Researcher: The target is a DUF2116 family Zn-ribbon domain-containing protein from Bacteroidota, possibly just one domain of it. The site spans several strands and their neighbouring loops, and the binder is a nanobody, numbered sequentially rather than by an antibody scheme.

Target sequence: MKEPIGYCLQCEGPIYVGRSIKKFCNPECKDKYNNAIKIKEQQEINKVDTALRRNRRALKKLYNPKKSDLLFTREELIKAGYEFGFHTHFVITRANRHELTFCYDYGYREVVKDKYQLYPSFSKVQLKDGRIYEIT

Starting nanobody: QVQLQESGGGLVQAGGSLRLSCAASGSIEGMFMLGWYRQAPGKLRELVAAIVNKDDLYYADSVKGRFTISRDNAKNTVYLQMNSLKAEDTAVYYCNAELGRGIDSRDYWGQGTQVTVSS

Structure prediction before any mutation:
């Protein structure tokens, strides 16, 4: 009875021909294996990207430039589709050094517990020491 | 430009009361936020109470039911009534005012007033 040199990573079938480092019995099994890895990796990335895009959309929908001091509760942000825990970066304001949380070009500040003020992106920012600062 | 001056601090026994006042050099009526912060030695400054967006009140959990923030727009003064004081309320108390967005978005701070609660 012929001994296999290894087993295919995709179908788990025996491999009888080739070098001992051979990982797949044929090109189709290699392609299926590699495609499944790519799909799984993309699914993890897409989960976060979708949350970030949804969060941006929620903040944009709620932001009113004519009433920029309007405050929202956490529950109102959630009802608008905002999912806490997903943001892209922070920006520190110029005058008061407040830390704002941004999803791309829209952000917020928790002014007091459960009261959020919304911000659009600033026209000029500066990266310094790993932090982003609003500049005039 | 608004200048803030606190008064009313001092030494008080546990269970006692104090009323802090913060006199402003200009109108406080249009401010986005009026607040009282405190800082104990070796600790970070923390927000104690605030009036946000005209009439929304905030209190830190540690002071709810004991402290009351209020204002008198005619006198340009913010108050903090502190009742049932505890040793852990010992700190320097600072008055703060914040302008709204679309105006010079600047915080104004007082010099601070010491509150010391003895047992």

Modeller: The structures and binding effects here are all computed, and none is measured. Each mutant is compared with the parent sequence, meaning the best design so far.

Researcher: The binder's Val52 and Tyr58, both in CDR2, rest against target Val112. What do V52A and Y58T do together?

Modeller: They are predicted to weaken binding greatly, and no reliable pose emerges. Smaller side chains probably leave Val112 poorly covered, though neither substitution can be singled out.

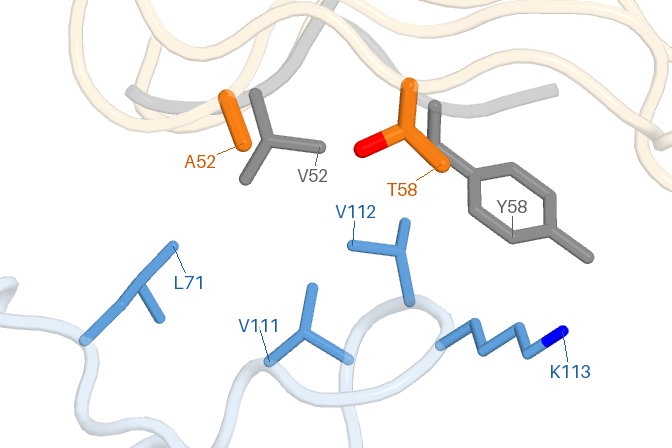
V52A and Y58T near target Val112 and Lys113, with old side chains gray, new ones orange and target residues blue. Throughout, dashed lines are the polar contacts of just the one model drawn; the description keeps to bonds found in a majority of the models.

Researcher: What about Y58K alone, replacing the ring on target Val112 with lysine?

Modeller: Predicted binding is far weaker, with no dependable placement of the nanobody. A flexible, charged chain is probably a poor stand-in for a flat ring against valine.

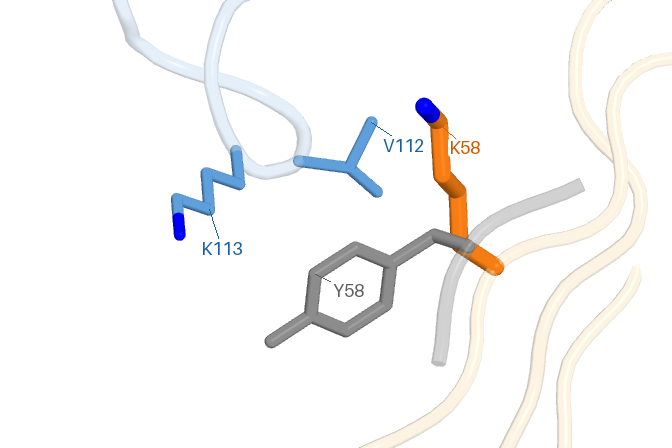
Y58K beside target Val112 and Lys113.

Researcher: And V52T, at the other CDR2 contact with target Val112?

Modeller: It is predicted to weaken binding, and the pose is uncertain. Threonine has nearly valine's shape but trades a methyl for a hydroxyl, which suggests this spot prefers a nonpolar group.

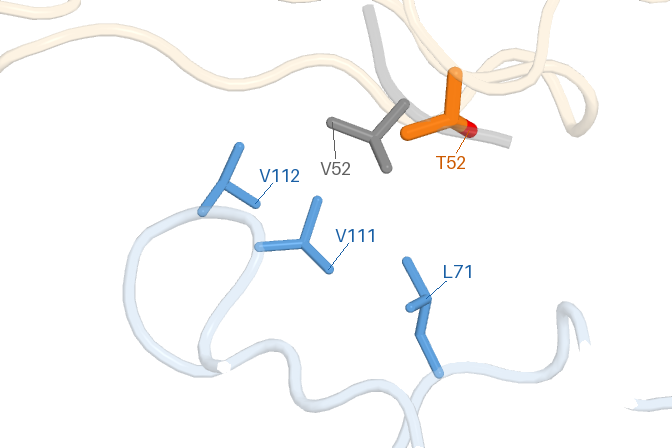
V52T near target Leu71, Val111 and Val112.

Researcher: Y58M offers target Val112 a hydrophobic chain in place of tyrosine. How does it fare?

Modeller: This mutant is predicted to weaken binding sharply. There is no trustworthy pose to inspect, but hydrophobicity alone seems insufficient here.

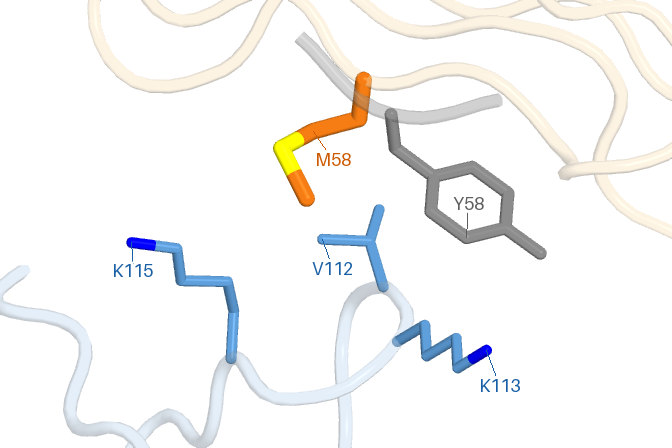
Y58M with target Val112, Lys113 and Lys115.

Researcher: What if Y58R replaces that same tyrosine on target Val112?

Modeller: Much weaker binding is predicted, without a settled pose. Arginine's positive charge may sit badly near target Lys113 and Lys115, but neutral methionine also fares poorly, so losing the ring is the likelier common cause.

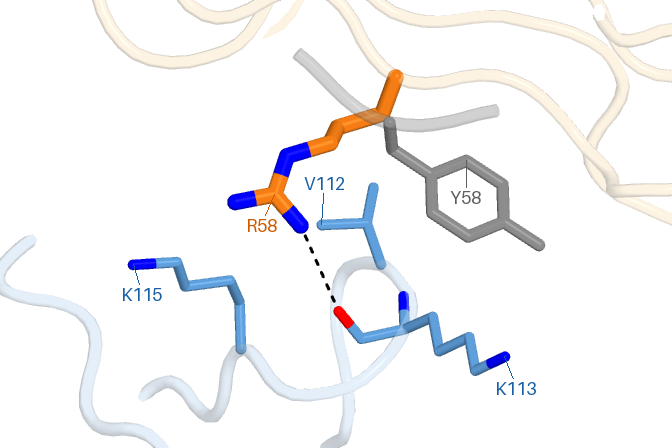
Y58R with target Val112, Lys113 and Lys115.

Researcher: Binder Phe32 in CDR1 lies against target Asp69, Leu71, Val111 and Gln117, while the backbone of binder Arg101 in CDR3 hydrogen-bonds to Asp69. What of F32W with R101L?

Modeller: The pair is predicted to weaken binding. Trp32 keeps those neighbours except Asp69, which Leu101 now touches without the hydrogen bond. Binder Asp107 gains a hydrogen bond to target His98, but binder Asp56 loses its salt bridge to target Lys115. The larger ring may shift the interface, although either substitution could be responsible.

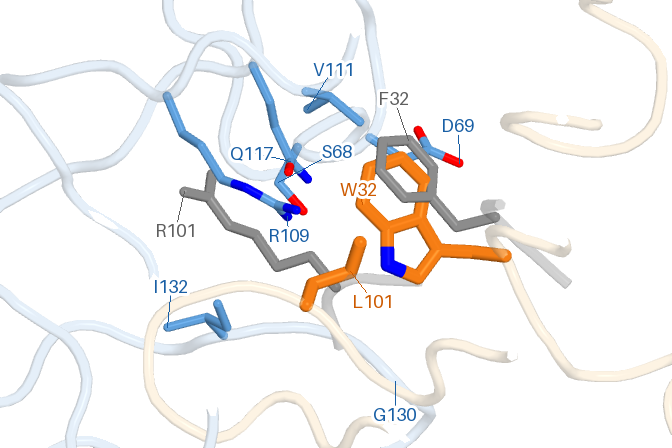
F32W and R101L among target Ser68, Asp69, Val111 and Gln117.

Researcher: Binder Ala50 in CDR2 has no consistent target contact. What does A50Y do?

Modeller: It is predicted to weaken binding greatly, leaving no credible pose. Tyrosine might crowd the region around target Val112, but there are no contacts to confirm that.

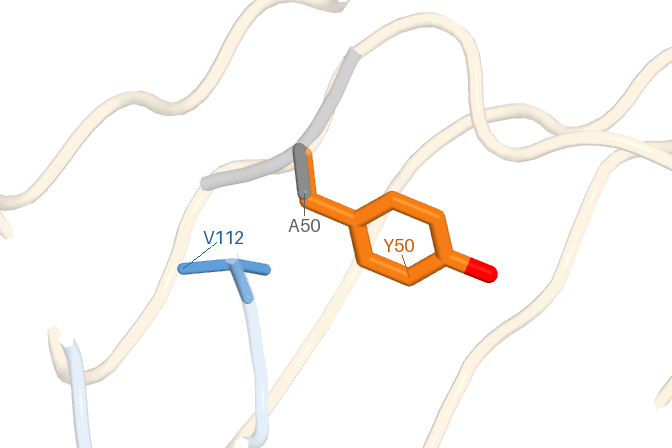
A50Y near target Val112, with the mutant overlaid on the parent's pose.

Researcher: Suppose F32Y and Y58R come together, changing the rings that meet target Val111 and Val112, respectively.

Modeller: Computed binding is far weaker, and the nanobody cannot be placed reliably. Y58R does this on its own, so the mutant says little about F32Y.

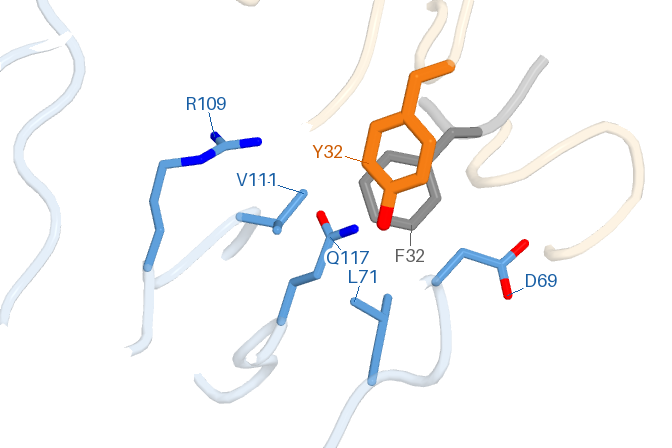
F32Y amid target Asp69, Leu71, Val111 and Gln117.

Researcher: How about Y58L, a branched hydrophobe instead of the ring on target Val112?

Modeller: That too is predicted to weaken binding severely, with the pose unresolved. Like methionine, leucine probably cannot reproduce the broad face of an aromatic ring.

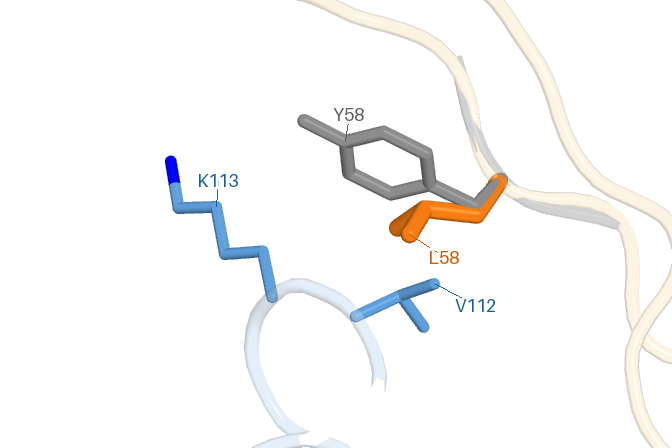
Y58L overlaid on the parent's pose, beside target Val112 and Lys113.

Researcher: F32L shrinks the residue lying on target Leu71 and Val111, while Y58W enlarges the one on target Val112. What is the result?

Modeller: Together they are predicted to weaken binding. Trp58 lies against target Val112 and Lys113, and this defined pose fits a preference for aromatics there. Leu32 only grazes target Asp69, Arg109 and Gln117. Its lost packing is a plausible cause, though the two effects are not separated.

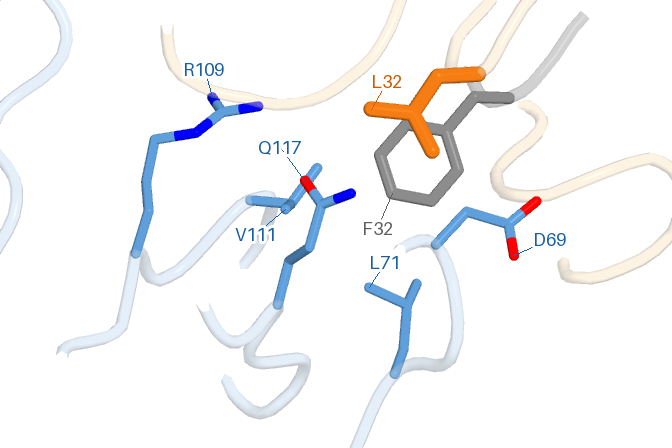
F32L amid target Asp69, Leu71, Arg109, Val111 and Gln117.

Researcher: Binder Arg106 in CDR3 just brushes target Asn96. Does R106K matter?

Modeller: Predicted binding is essentially unchanged. Lys106 makes only glancing contact with target Ala95 and Asn96, as might be expected of a conservative swap at the edge. The starting design remains the parent sequence.

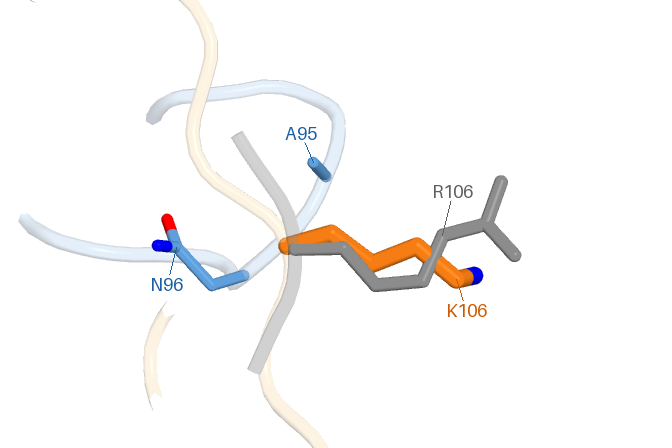
R106K beside target Ala95 and Asn96.

Researcher: Binder Asn53 in CDR2 hydrogen-bonds to the backbone of target Asp69. What happens with N53K?

Modeller: It is predicted to strengthen binding, and it joins the parent sequence. Lys53 gives up that bond and leans on target Leu71. Lysine has a long hydrocarbon stem, which probably suits leucine better than the short, polar asparagine does.

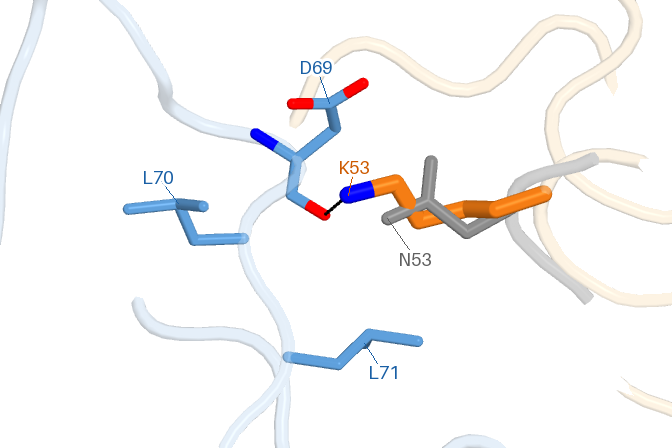
N53K beside target Asp69, Leu70 and Leu71.

Researcher: On that parent, what does F32Y do alone, adding a hydroxyl to the ring among target Asp69, Leu71, Val111 and Gln117?

Modeller: Binding is expected to weaken. Tyr32 still meets Asp69 and Val111 and forms a hydrogen bond to Gln117, but no longer packs against Leu71. The polar bond apparently does not repay the loss of nonpolar fit.

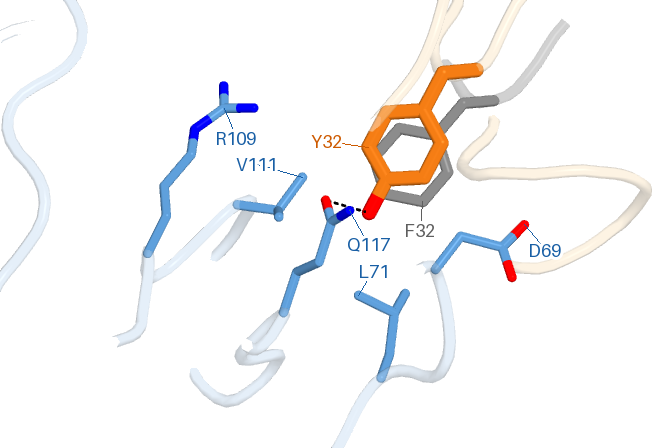
F32Y with target Asp69, Leu71, Val111 and Gln117.

Researcher: In the binder's CDR3, Ile103 sits on target Pro120 and Phe122, and Asp104 has no lasting contact. What about I103G with D104G?

Modeller: Predicted binding stays about level, so the parent sequence is kept. Gly103 skims target Thr93, Tyr119, Phe122 and Glu134, Gly104 has no regular partner, and binder Asp107 loses its backbone hydrogen bond to target Asn96. The contacts don't explain why these losses are tolerated.

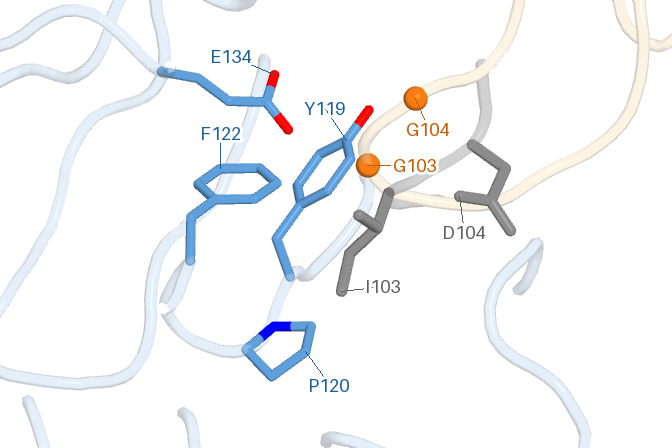
I103G and D104G near target Tyr119, Pro120, Phe122 and Glu134.

Researcher: Binder Gly100, also in CDR3, makes no persistent contact. How does G100L fare?

Modeller: The substitution is predicted to strengthen binding and is carried forward. Leu100 presses against target Asp69, and binder Lys53 gains a salt bridge to that aspartate, although binder Asp107 loses its backbone bond to target Asn96. Leucine may fill a gap and help hold the charged pair together.

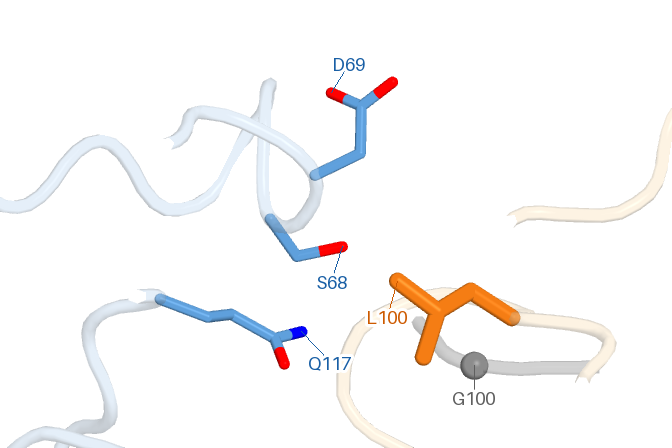
G100L near target Ser68, Asp69 and Gln117.

Researcher: Binder Met33 in CDR1 touches target Val112, and binder Asp104 still lacks a partner. What do M33K and D104L do?

Modeller: Modelled binding strengthens, and both enter the parent sequence. Leu104 settles against target Phe122 and Glu134, while Lys33 only brushes target Val111 and Val112. Binder Ile103 loses packing with target Tyr119. Replacing a negative charge near Glu134 with a hydrophobe that reaches Phe122 is a plausible benefit, but neither substitution appears alone.

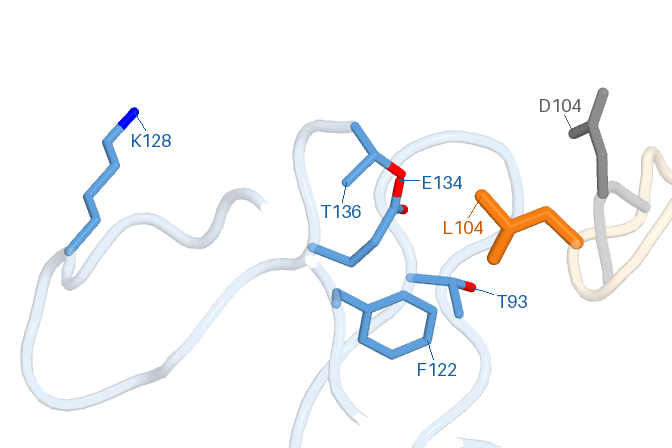
D104L near target Thr93, Phe122 and Glu134.

Researcher: Binder Lys53 now packs against target Asp69 and Leu71, forming a salt bridge to Asp69 and a hydrogen bond to its backbone. Binder Leu104 meets target Phe122 and Glu134. What about K53R with L104D?

Modeller: This mutant is predicted to weaken binding. Arg53 retains the packing and salt bridge but not the hydrogen bond, and Asp104 has no stable contact. Binder Asp107 regains its backbone bond to target Asn96, which apparently does not compensate. Either substitution could contribute.

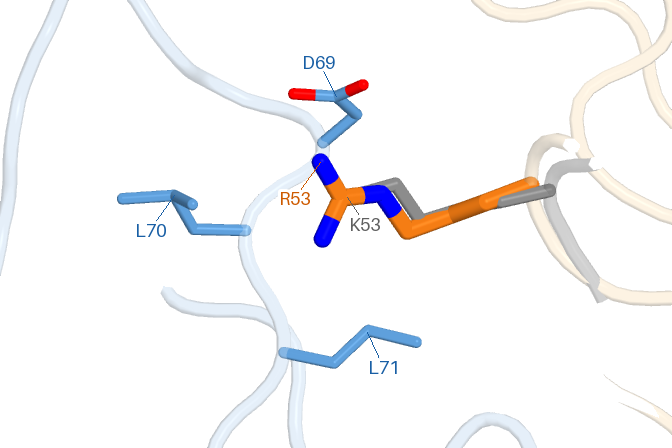
K53R beside target Asp69, Leu70 and Leu71.

Researcher: And K53R with I103G, replacing the lysine on target Asp69 and Leu71 and the isoleucine on target Pro120 and Phe122?

Modeller: Weaker binding is predicted. Arg53 keeps the salt bridge, loses the backbone bond and moves from target Leu71 to Leu70. Gly103 scarcely reaches target Ser68 and Tyr119. Also gone are the salt bridge from binder Asp56 to target Lys115 and the backbone hydrogen bond from binder Gly102 to target Ser68. Both loops may have shifted, and the cost cannot be assigned to one substitution.

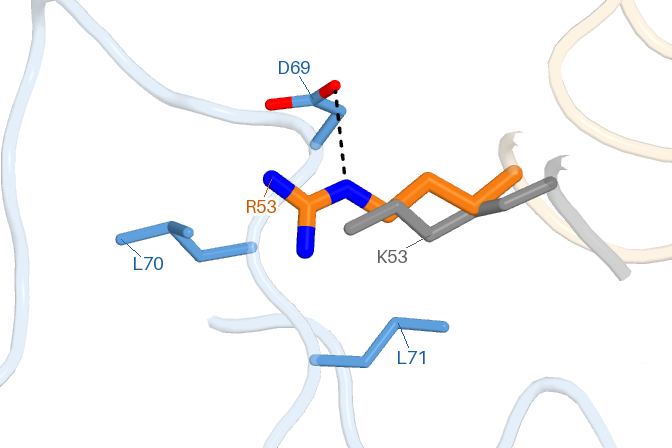
K53R with target Asp69, Leu70 and Leu71.

Researcher: Which design comes out best overall?

Modeller: The one carrying M33K, N53K, G100L and D104L, which together are predicted to strengthen binding greatly over the start. Its interface is modelled with confidence.

Final nanobody: QVQLQESGGGLVQAGGSLRLSCAASGSIEGMFKLGWYRQAPGKLRELVAAIVKKDDLYYADSVKGRFTISRDNAKNTVYLQMNSLKAEDTAVYYCNAELLRGILSRDYWGQGTQVTVSS

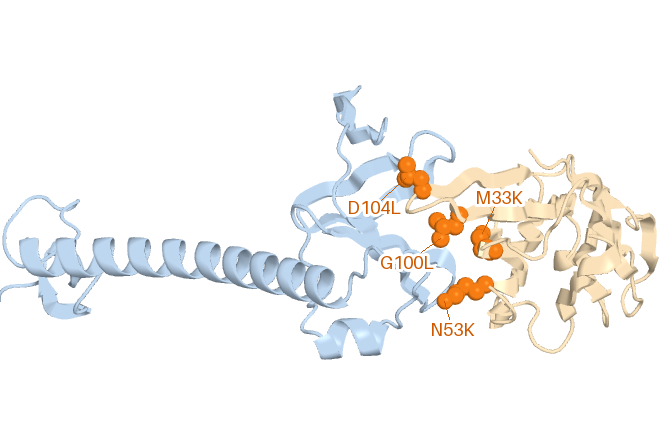
The final complex, with the target pale blue, the binder pale orange and side chains that differ from the start as orange spheres.

Researcher: So what does this target want from a binder?

Modeller: The predictions favor a closely fitted nonpolar centre. That means phenylalanine at binder position 32 against target Leu71 and Val111, with valine at 52 and an aromatic ring at 58, where tyrosine is best supported, against target Val112. They also favor lysine at binder position 53 and leucine at 100 around target Asp69. Leucine at binder position 104 beside target Phe122 looks useful, although it arrives together with Lys33.

Around that centre, the best design keeps salt bridges from binder Asp56, Asp61 and Glu98 to target Lys115, Lys113 and Arg109, respectively, and hydrogen bonds from binder Ser105 and Asp107 to target Asn96. None of those binder positions is varied, so their individual worth is unknown.

In the binder, the predictions argue against a nonaromatic residue at 58, a polar one at 52, bulk at 50 and an added hydroxyl at 32. More tentatively, from paired substitutions, they also discourage resizing Phe32 or exchanging Lys53 for arginine.